# Reading a minibinder interface, side chain by side chain

A tryptophan sat in the binding site, on a helix of the DNA binding domain-containing methylated-DNA-[protein]-cysteine S-methyltransferase protein from Oceanospirillum. Around it, this target offered small alanines, long arginines and accessible backbone to a 66-residue minibinder. All the structures and binding outcomes that follow were predicted by computer, not measured.

The target sequence: MNDSPIPKQVLITSMVAQIPEGRFSTYGRIAALLPETHARQVARVLAQLPAGSTLPWHRVVNSQFKASTFGHCAEQQARLRAEGLLFDQKGRLPKDKVWPESLSTTDTQPEKFCKKISNSET

The starting binder: NNSPEAIKIRETIEIIKEIRRSLQDGVAEIFEKEDDSEEDEELSILMVVFINYLASMIVSLQELLQ

That tryptophan was Trp57. The binder's second helix ran past it and made most of the contacts, from target Tyr27 and Ala39 to Phe70 and Arg79. The first helix met target Arg44 and the stretch from Ala47 to Ala51. Each variant made one change to the baseline, meaning the best design so far, and was compared with it.

## The central patch and its flanking loops

We began with Val48 to Trp. This valine, on the binder's second helix, rested against target Ala43, Leu46 and Ala47. The variant was predicted to bind more weakly than the baseline and was set aside.

The tryptophan kept those partners, reached target Trp57, and both packed against and hydrogen-bonded to Tyr27. Meanwhile, binder Asn52 lost its hydrogen bond to the backbone of target Leu46, and binder Ser56 its bond to target Arg79. The large ring probably shifted the helix at a cost that extra packing could not repay.

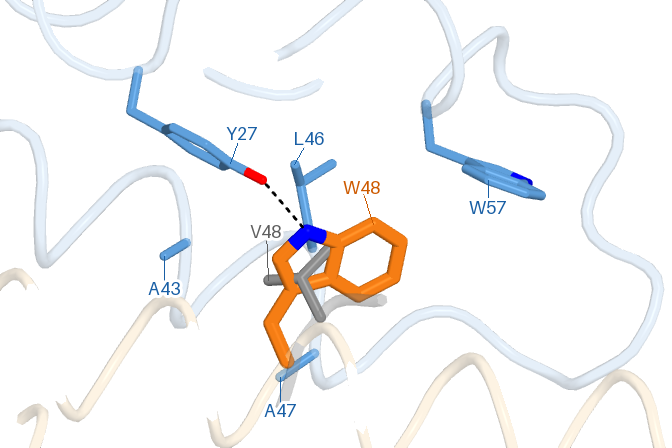
Binder Val48 to Trp, with the old side chain gray, the new one orange, and target Tyr27, Ala43, Leu46, Ala47 and Trp57 blue. In every panel, a dashed line is a polar contact in that particular model; some don't hold up in repeat predictions, and the text doesn't count them.

On the binder's first helix came Arg20 to Trp. The arginine had hydrogen-bonded to the backbone of target Leu49 and leaned on Ala51. This variant scored far below the baseline, and it could not be placed reliably on the target. A rigid ring may have been unable to reach the backbone as the flexible arginine did.

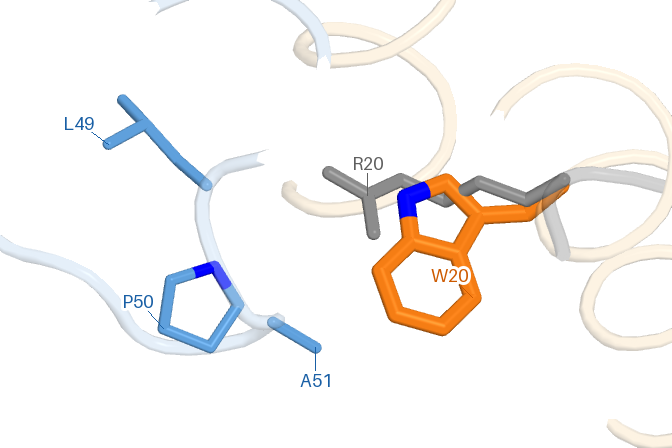
Binder Arg20 to Trp, beside target Leu49, Pro50 and Ala51.

The binder had a Leu46 of its own, lying against target Phe70. Changing Leu46 to Phe was predicted to be harmless, though no improvement, so leucine stayed. The new ring still met Phe70, while binder Ser56 lost its hydrogen bond to target Arg79. Pairing aromatic rings apparently added little here.

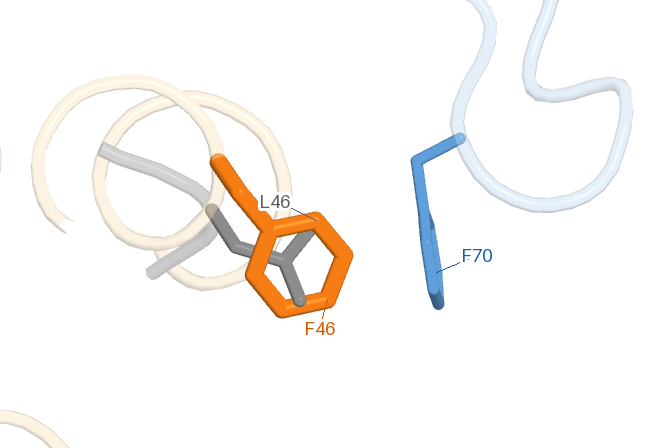
Binder Leu46 to Phe, next to target Phe70.

Next was binder Asn52 to Val. The asparagine had sat against target Trp57 while hydrogen-bonding to the backbone of target Leu46. Predicted binding was much weaker, and no dependable arrangement of the complex emerged. Valine's side chain cannot form hydrogen bonds, so it likely left that backbone without a partner.

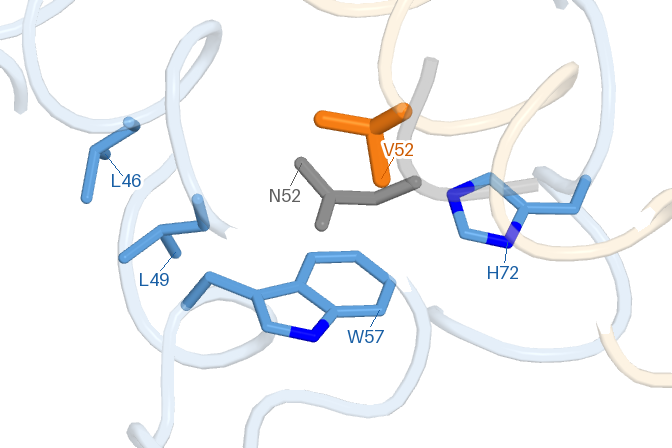
Binder Asn52 to Val, among target Leu46, Leu49, Trp57 and His72.

What about Asn52 to Asp, nearly the same shape in the same spot by target Leu46 and Trp57? It underperformed badly in silico, leaving the binder's position uncertain. An amide can donate a hydrogen bond to a backbone carbonyl, whereas a carboxylate cannot. Burying a negative charge probably added to the penalty.

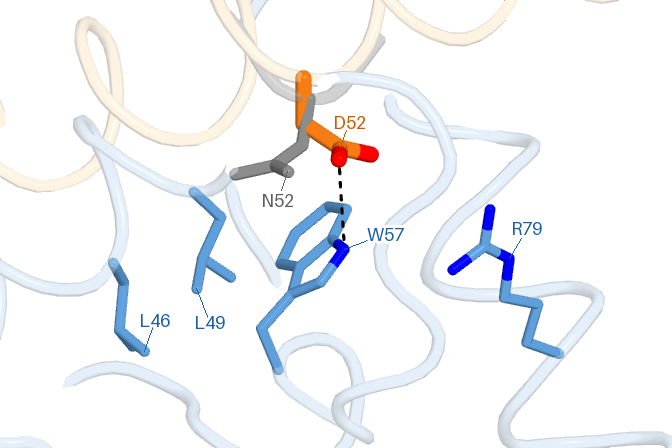
Binder Asn52 to Asp, with target Leu46, Leu49, Trp57 and Arg79.

Binder Arg20 to Tyr returned us to the arginine that touched target Leu49 and Ala51. The change was predicted to be very harmful, and it gave no trustworthy complex. Tyrosine has a hydroxyl to donate a hydrogen bond, so the result suggested that reach, flexibility or charge also mattered.

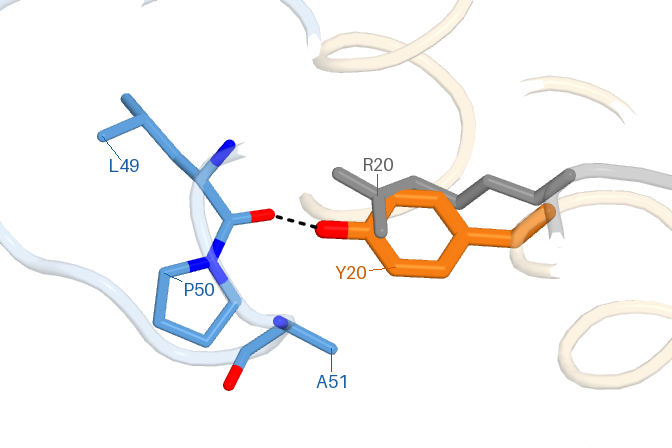
Binder Arg20 to Tyr, near target Leu49, Pro50 and Ala51.

Binder Asn52 to Trp put a large ring where the amide had met target Trp57 and the Leu46 backbone. The variant scored far below the baseline, with no clear binding mode. Although tryptophan carries a hydrogen-bond donor, it was probably too bulky to present it in this space.

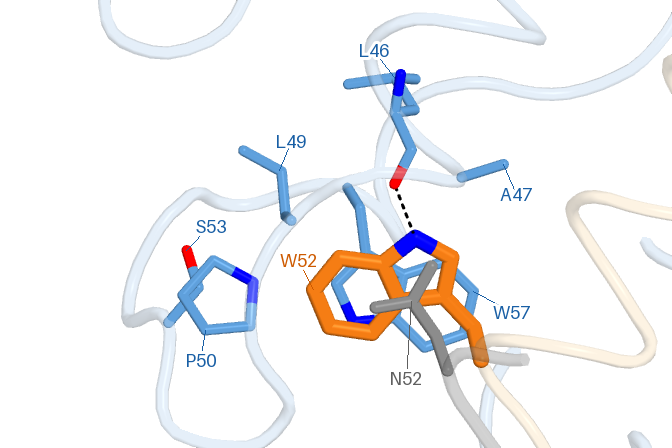
Binder Asn52 to Trp, amid target Leu46, Ala47, Leu49, Pro50, Ser53 and Trp57.

With Arg20 to Ile, a branched hydrocarbon replaced the binder's link to target Leu49 and Ala51. This variant was predicted to bind far more weakly, and its placement was unresolved. Like both aromatics, isoleucine lacked a long, flexible, charged donor, which may explain their shared outcome. The starting design remained the baseline.

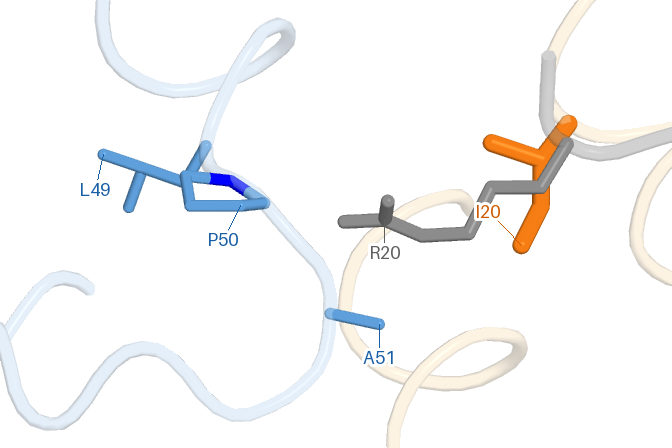
Binder Arg20 to Ile, alongside target Leu49, Pro50 and Ala51.

## From the target's Arg40 helix to its Ala51 loop

Near the beginning of the binder's second helix came Glu41 to Met. The glutamate had touched only target Ala39. The variant outperformed the baseline in silico and took its place.

Methionine lay across target Tyr27, Ala39 and Arg40, and neighbouring binder Asp40 gained a salt bridge to that arginine. A flexible, nonpolar chain probably suited a surface made of a ring, a methyl group and an arginine's hydrocarbon stem better than a carboxylate did.

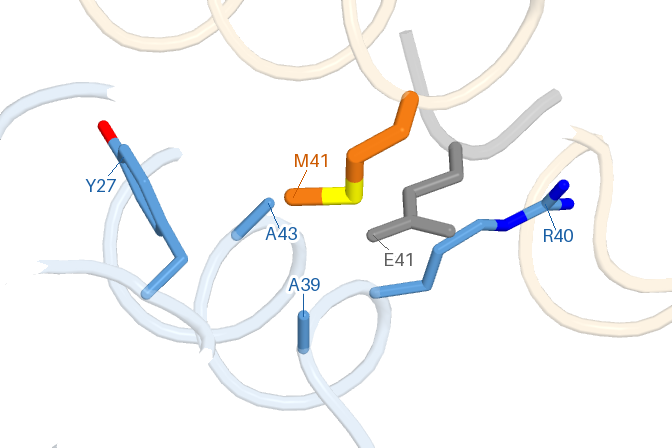
Binder Glu41 to Met, with target Tyr27, Ala39, Arg40 and Ala43.

Farther along that helix, binder Ala55 rested on target Ala51. Ala55 to Asn was predicted to be helpful, and it joined Met41 in the baseline.

The asparagine kept that contact and hydrogen-bonded to the backbone of target Leu49 and Ala51. The first helix adjusted too: binder Arg20 let go of this loop and Gln24 lost its bond to target Gln48, while binder Val27 and Ala28 settled against target Arg44. Loops often leave backbone groups available, and Asn55 seemed to take over the job of pairing with them from Arg20.

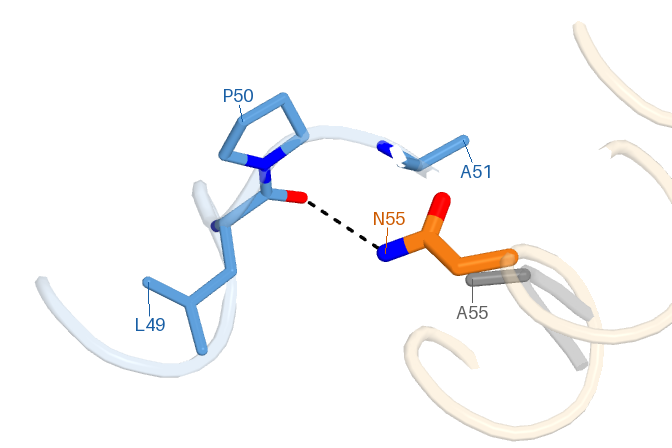
Binder Ala55 to Asn, beside target Leu49, Pro50 and Ala51.

On the binder's first helix, Phe31 to Asp replaced a ring that now covered target Arg40, Gln41 and Arg44. The variant scored far below the baseline and yielded no credible complex. An acid might look like a natural partner for arginines, but these apparently favored a broad face to lie against.

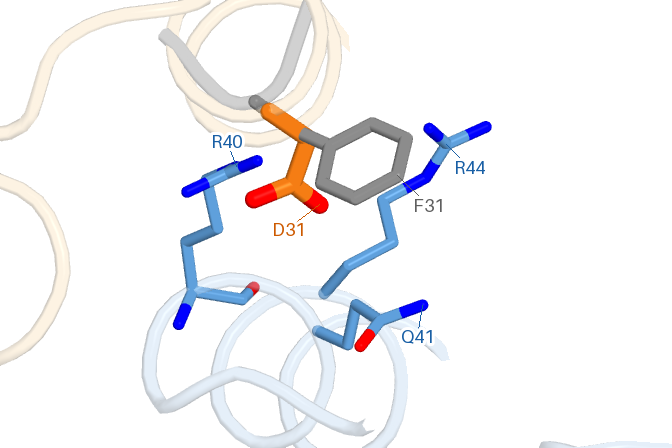
Binder Phe31 to Asp, laid onto the earlier design's pose, with target Arg40, Gln41 and Arg44.

Then came binder Asn55 to His, at the amide that bonded to the backbone of target Leu49 and Ala51. Binding was predicted to be much weaker, so asparagine stayed. There was no reliable structure to inspect, but the larger ring plausibly could not reproduce the amide's geometry against the loop.

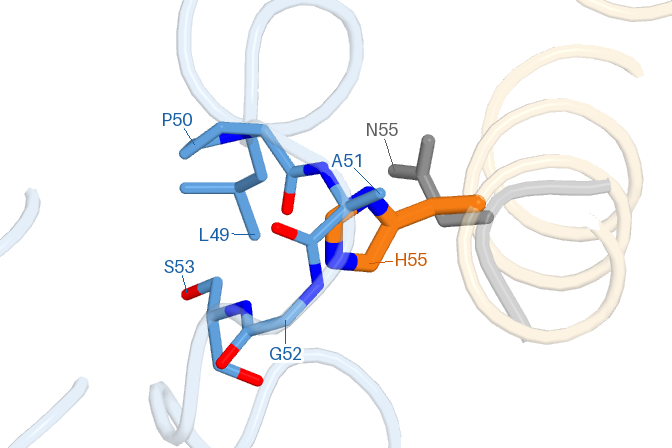
Binder Asn55 to His, overlaid on the earlier design's pose, with target Leu49, Pro50, Ala51, Gly52 and Ser53.

## Around target Trp57, Asn62 and Phe70

Binder Asn52 to His made the same exchange beside target Trp57 and the Leu46 backbone. It scored about level with the baseline and was not carried forward.

Histidine preserved the backbone bond and the Trp57 packing, added a hydrogen bond to Trp57 and touched target Leu49, although binder Asn55 lost its bond to target Ala51. Taken with valine, aspartate and tryptophan, which were tried on an earlier baseline, this suggested that position 52 needed a fairly compact hydrogen-bond donor.

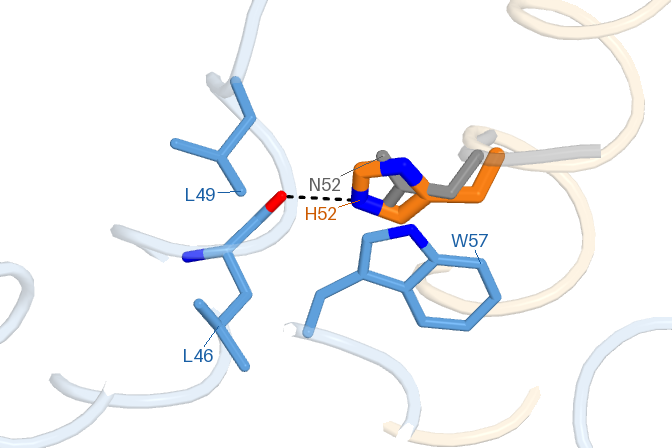
Binder Asn52 to His, among target Leu46, Leu49 and Trp57.

Phe50 to Leu changed a binder ring that lay against target Phe70. The variant underperformed the baseline in silico. Leucine made no consistent contact with the target, so being nonpolar was apparently not enough without phenylalanine's reach and flat surface.

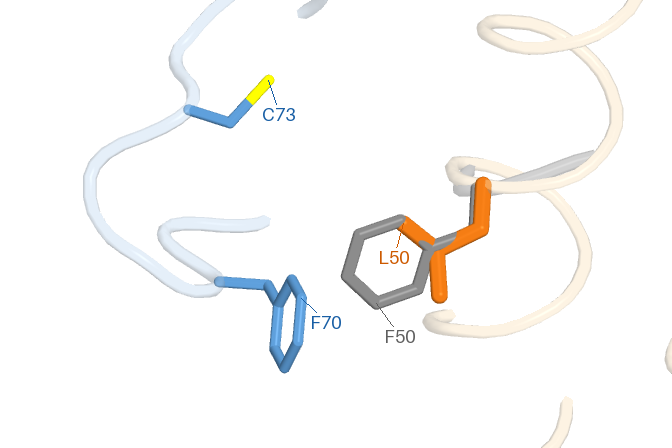
Binder Phe50 to Leu, near target Phe70 and Cys73.

In this baseline, binder Glu42 hydrogen-bonded to target Asn62. Glu42 to Phe was predicted to be very harmful, and the binder no longer had a well-defined seat. The likely cost was the loss of a polar partner for Asn62, perhaps compounded by the bulk of the ring.

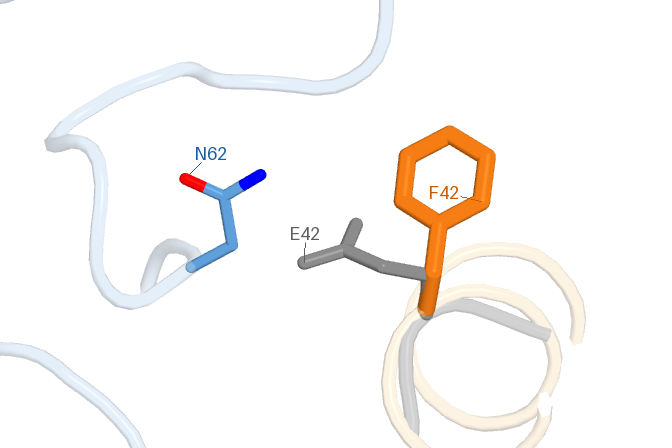
Binder Glu42 to Phe, superimposed on the earlier design's pose, with target Asn62.

Binder Leu46 to Gly removed a side chain that touched target Phe70. This variant was predicted to bind more tightly and became the baseline.

Glycine only grazed target Ser68 and Phe70, but binder Leu43 and Met47 now closed against Phe70. Elsewhere, binder Asn55 lost its hydrogen bond to target Ala51. Glycine usually costs a helix some stability, yet here it may have opened a hollow for the target's ring. That would also fit leucine and phenylalanine performing alike, since either would have filled the space.

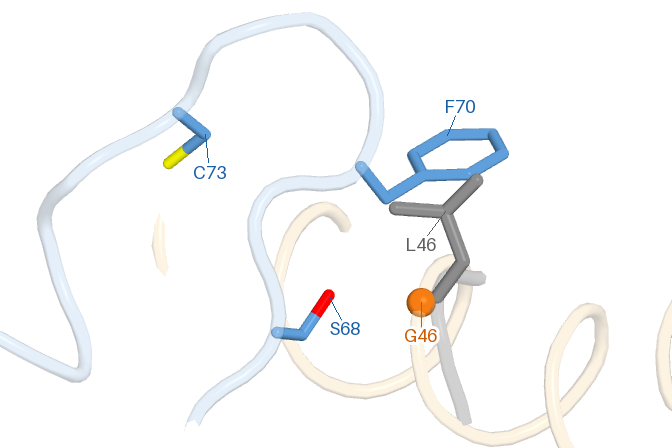
Binder Leu46 to Gly, with target Ser68, Phe70 and Cys73.

## The target helices bearing Arg79 and Arg44

By now, binder Ser56 made only glancing contact with target Glu75 and Arg79. Ser56 to Gln left predicted binding essentially unchanged, and serine was retained. The longer glutamine did hydrogen-bond to Arg79, but competition from water and the cost of ordering a flexible chain may have cancelled the benefit.

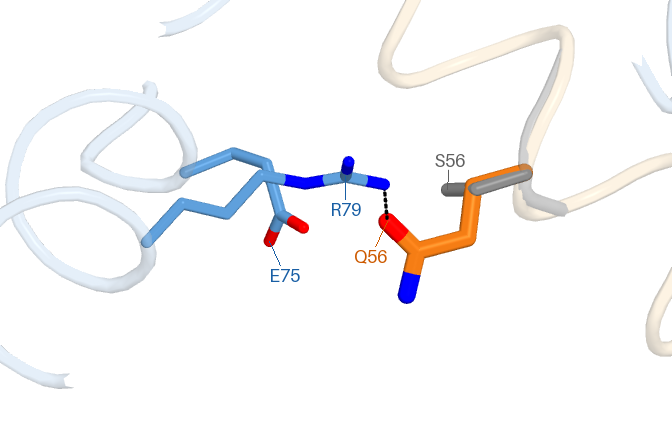
Binder Ser56 to Gln, beside target Glu75 and Arg79.

Binder Phe31 to Asp came up again, now with Gly46 in place and the ring still lying over target Arg40, Gln41 and Arg44. It scored far below this baseline too, again without a convincing complex. The new packing around target Phe70 apparently could not make up for losing this ring.

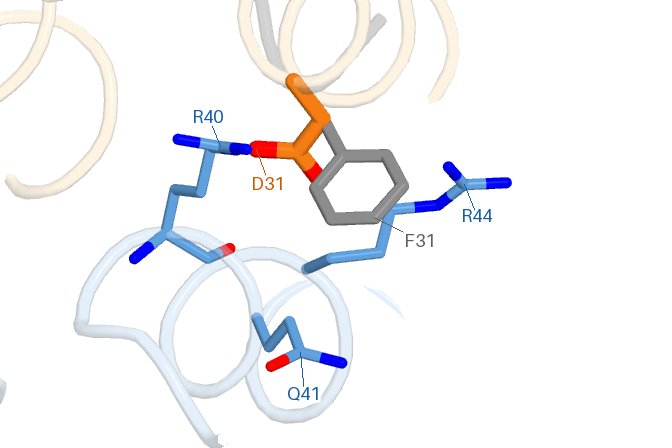
Binder Phe31 to Asp, mapped onto the earlier design's pose, near target Arg40, Gln41 and Arg44.

Ile51 to Val shortened a binder side chain that sat against target Ala47. The change was predicted to be harmless but brought no gain, so isoleucine stayed. Valine still reached Ala47, suggesting that the extra carbon contributed little.

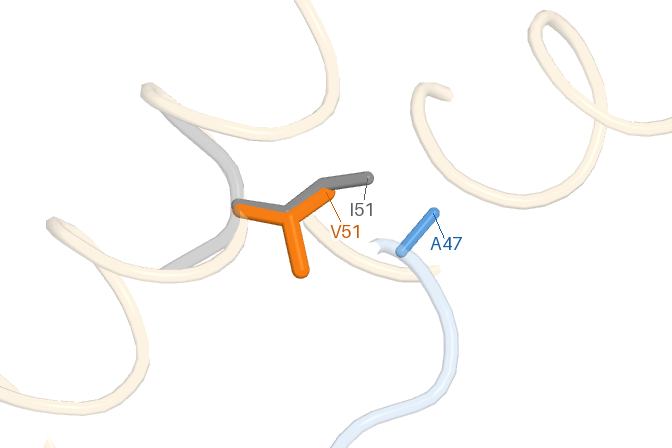
Binder Ile51 to Val, next to target Ala47.

## The whole interface

The best design overall combined Glu41 to Met, Ala55 to Asn and Leu46 to Gly. It was predicted to bind far more tightly than the start, with a confidently modelled interface.

Its sequence: NNSPEAIKIRETIEIIKEIRRSLQDGVAEIFEKEDDSEEDMELSIGMVVFINYLNSMIVSLQELLQ

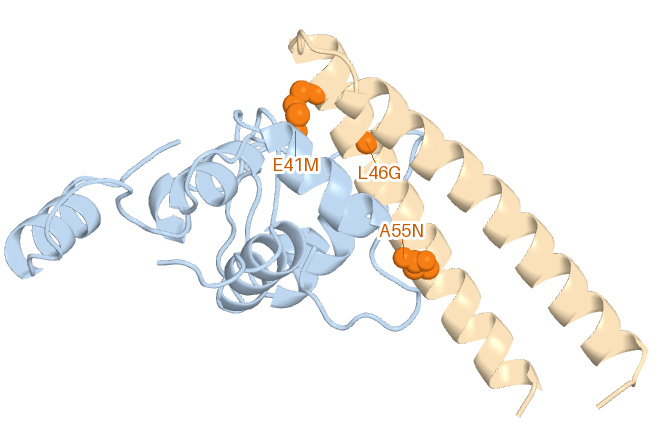
The whole final complex, with the target pale blue, the binder pale orange and the side chains that differ from the start as orange spheres.

So what did this target want? The predictions favored compact hydrogen-bond donors facing its backbone: asparagine or histidine at binder position 52, beside target Leu46 and Trp57, and asparagine at 55 for the target's Leu49 loop. Before Asn55 arrived, they strongly preferred arginine at binder position 20 for that loop.

They also favored nonpolar side chains sized to each surface: methionine at binder position 41 against target Tyr27 and Arg40, phenylalanine at 31 across target Arg40 and Arg44, and modest branched residues at 48 and 51 over target Ala47. Target Phe70 was best served by phenylalanine at binder position 50 and the room left by glycine at 46, and target Asn62 by keeping glutamate at 42.

On the binder, the predictions argued against tryptophan at 48 or 52, aspartate at 31 or 52, valine at 52, histidine at 55, leucine at 50 and phenylalanine at 42. Added contacts alone did not ensure better predicted binding, which seemed to depend on each side chain fitting while its neighbours stayed engaged.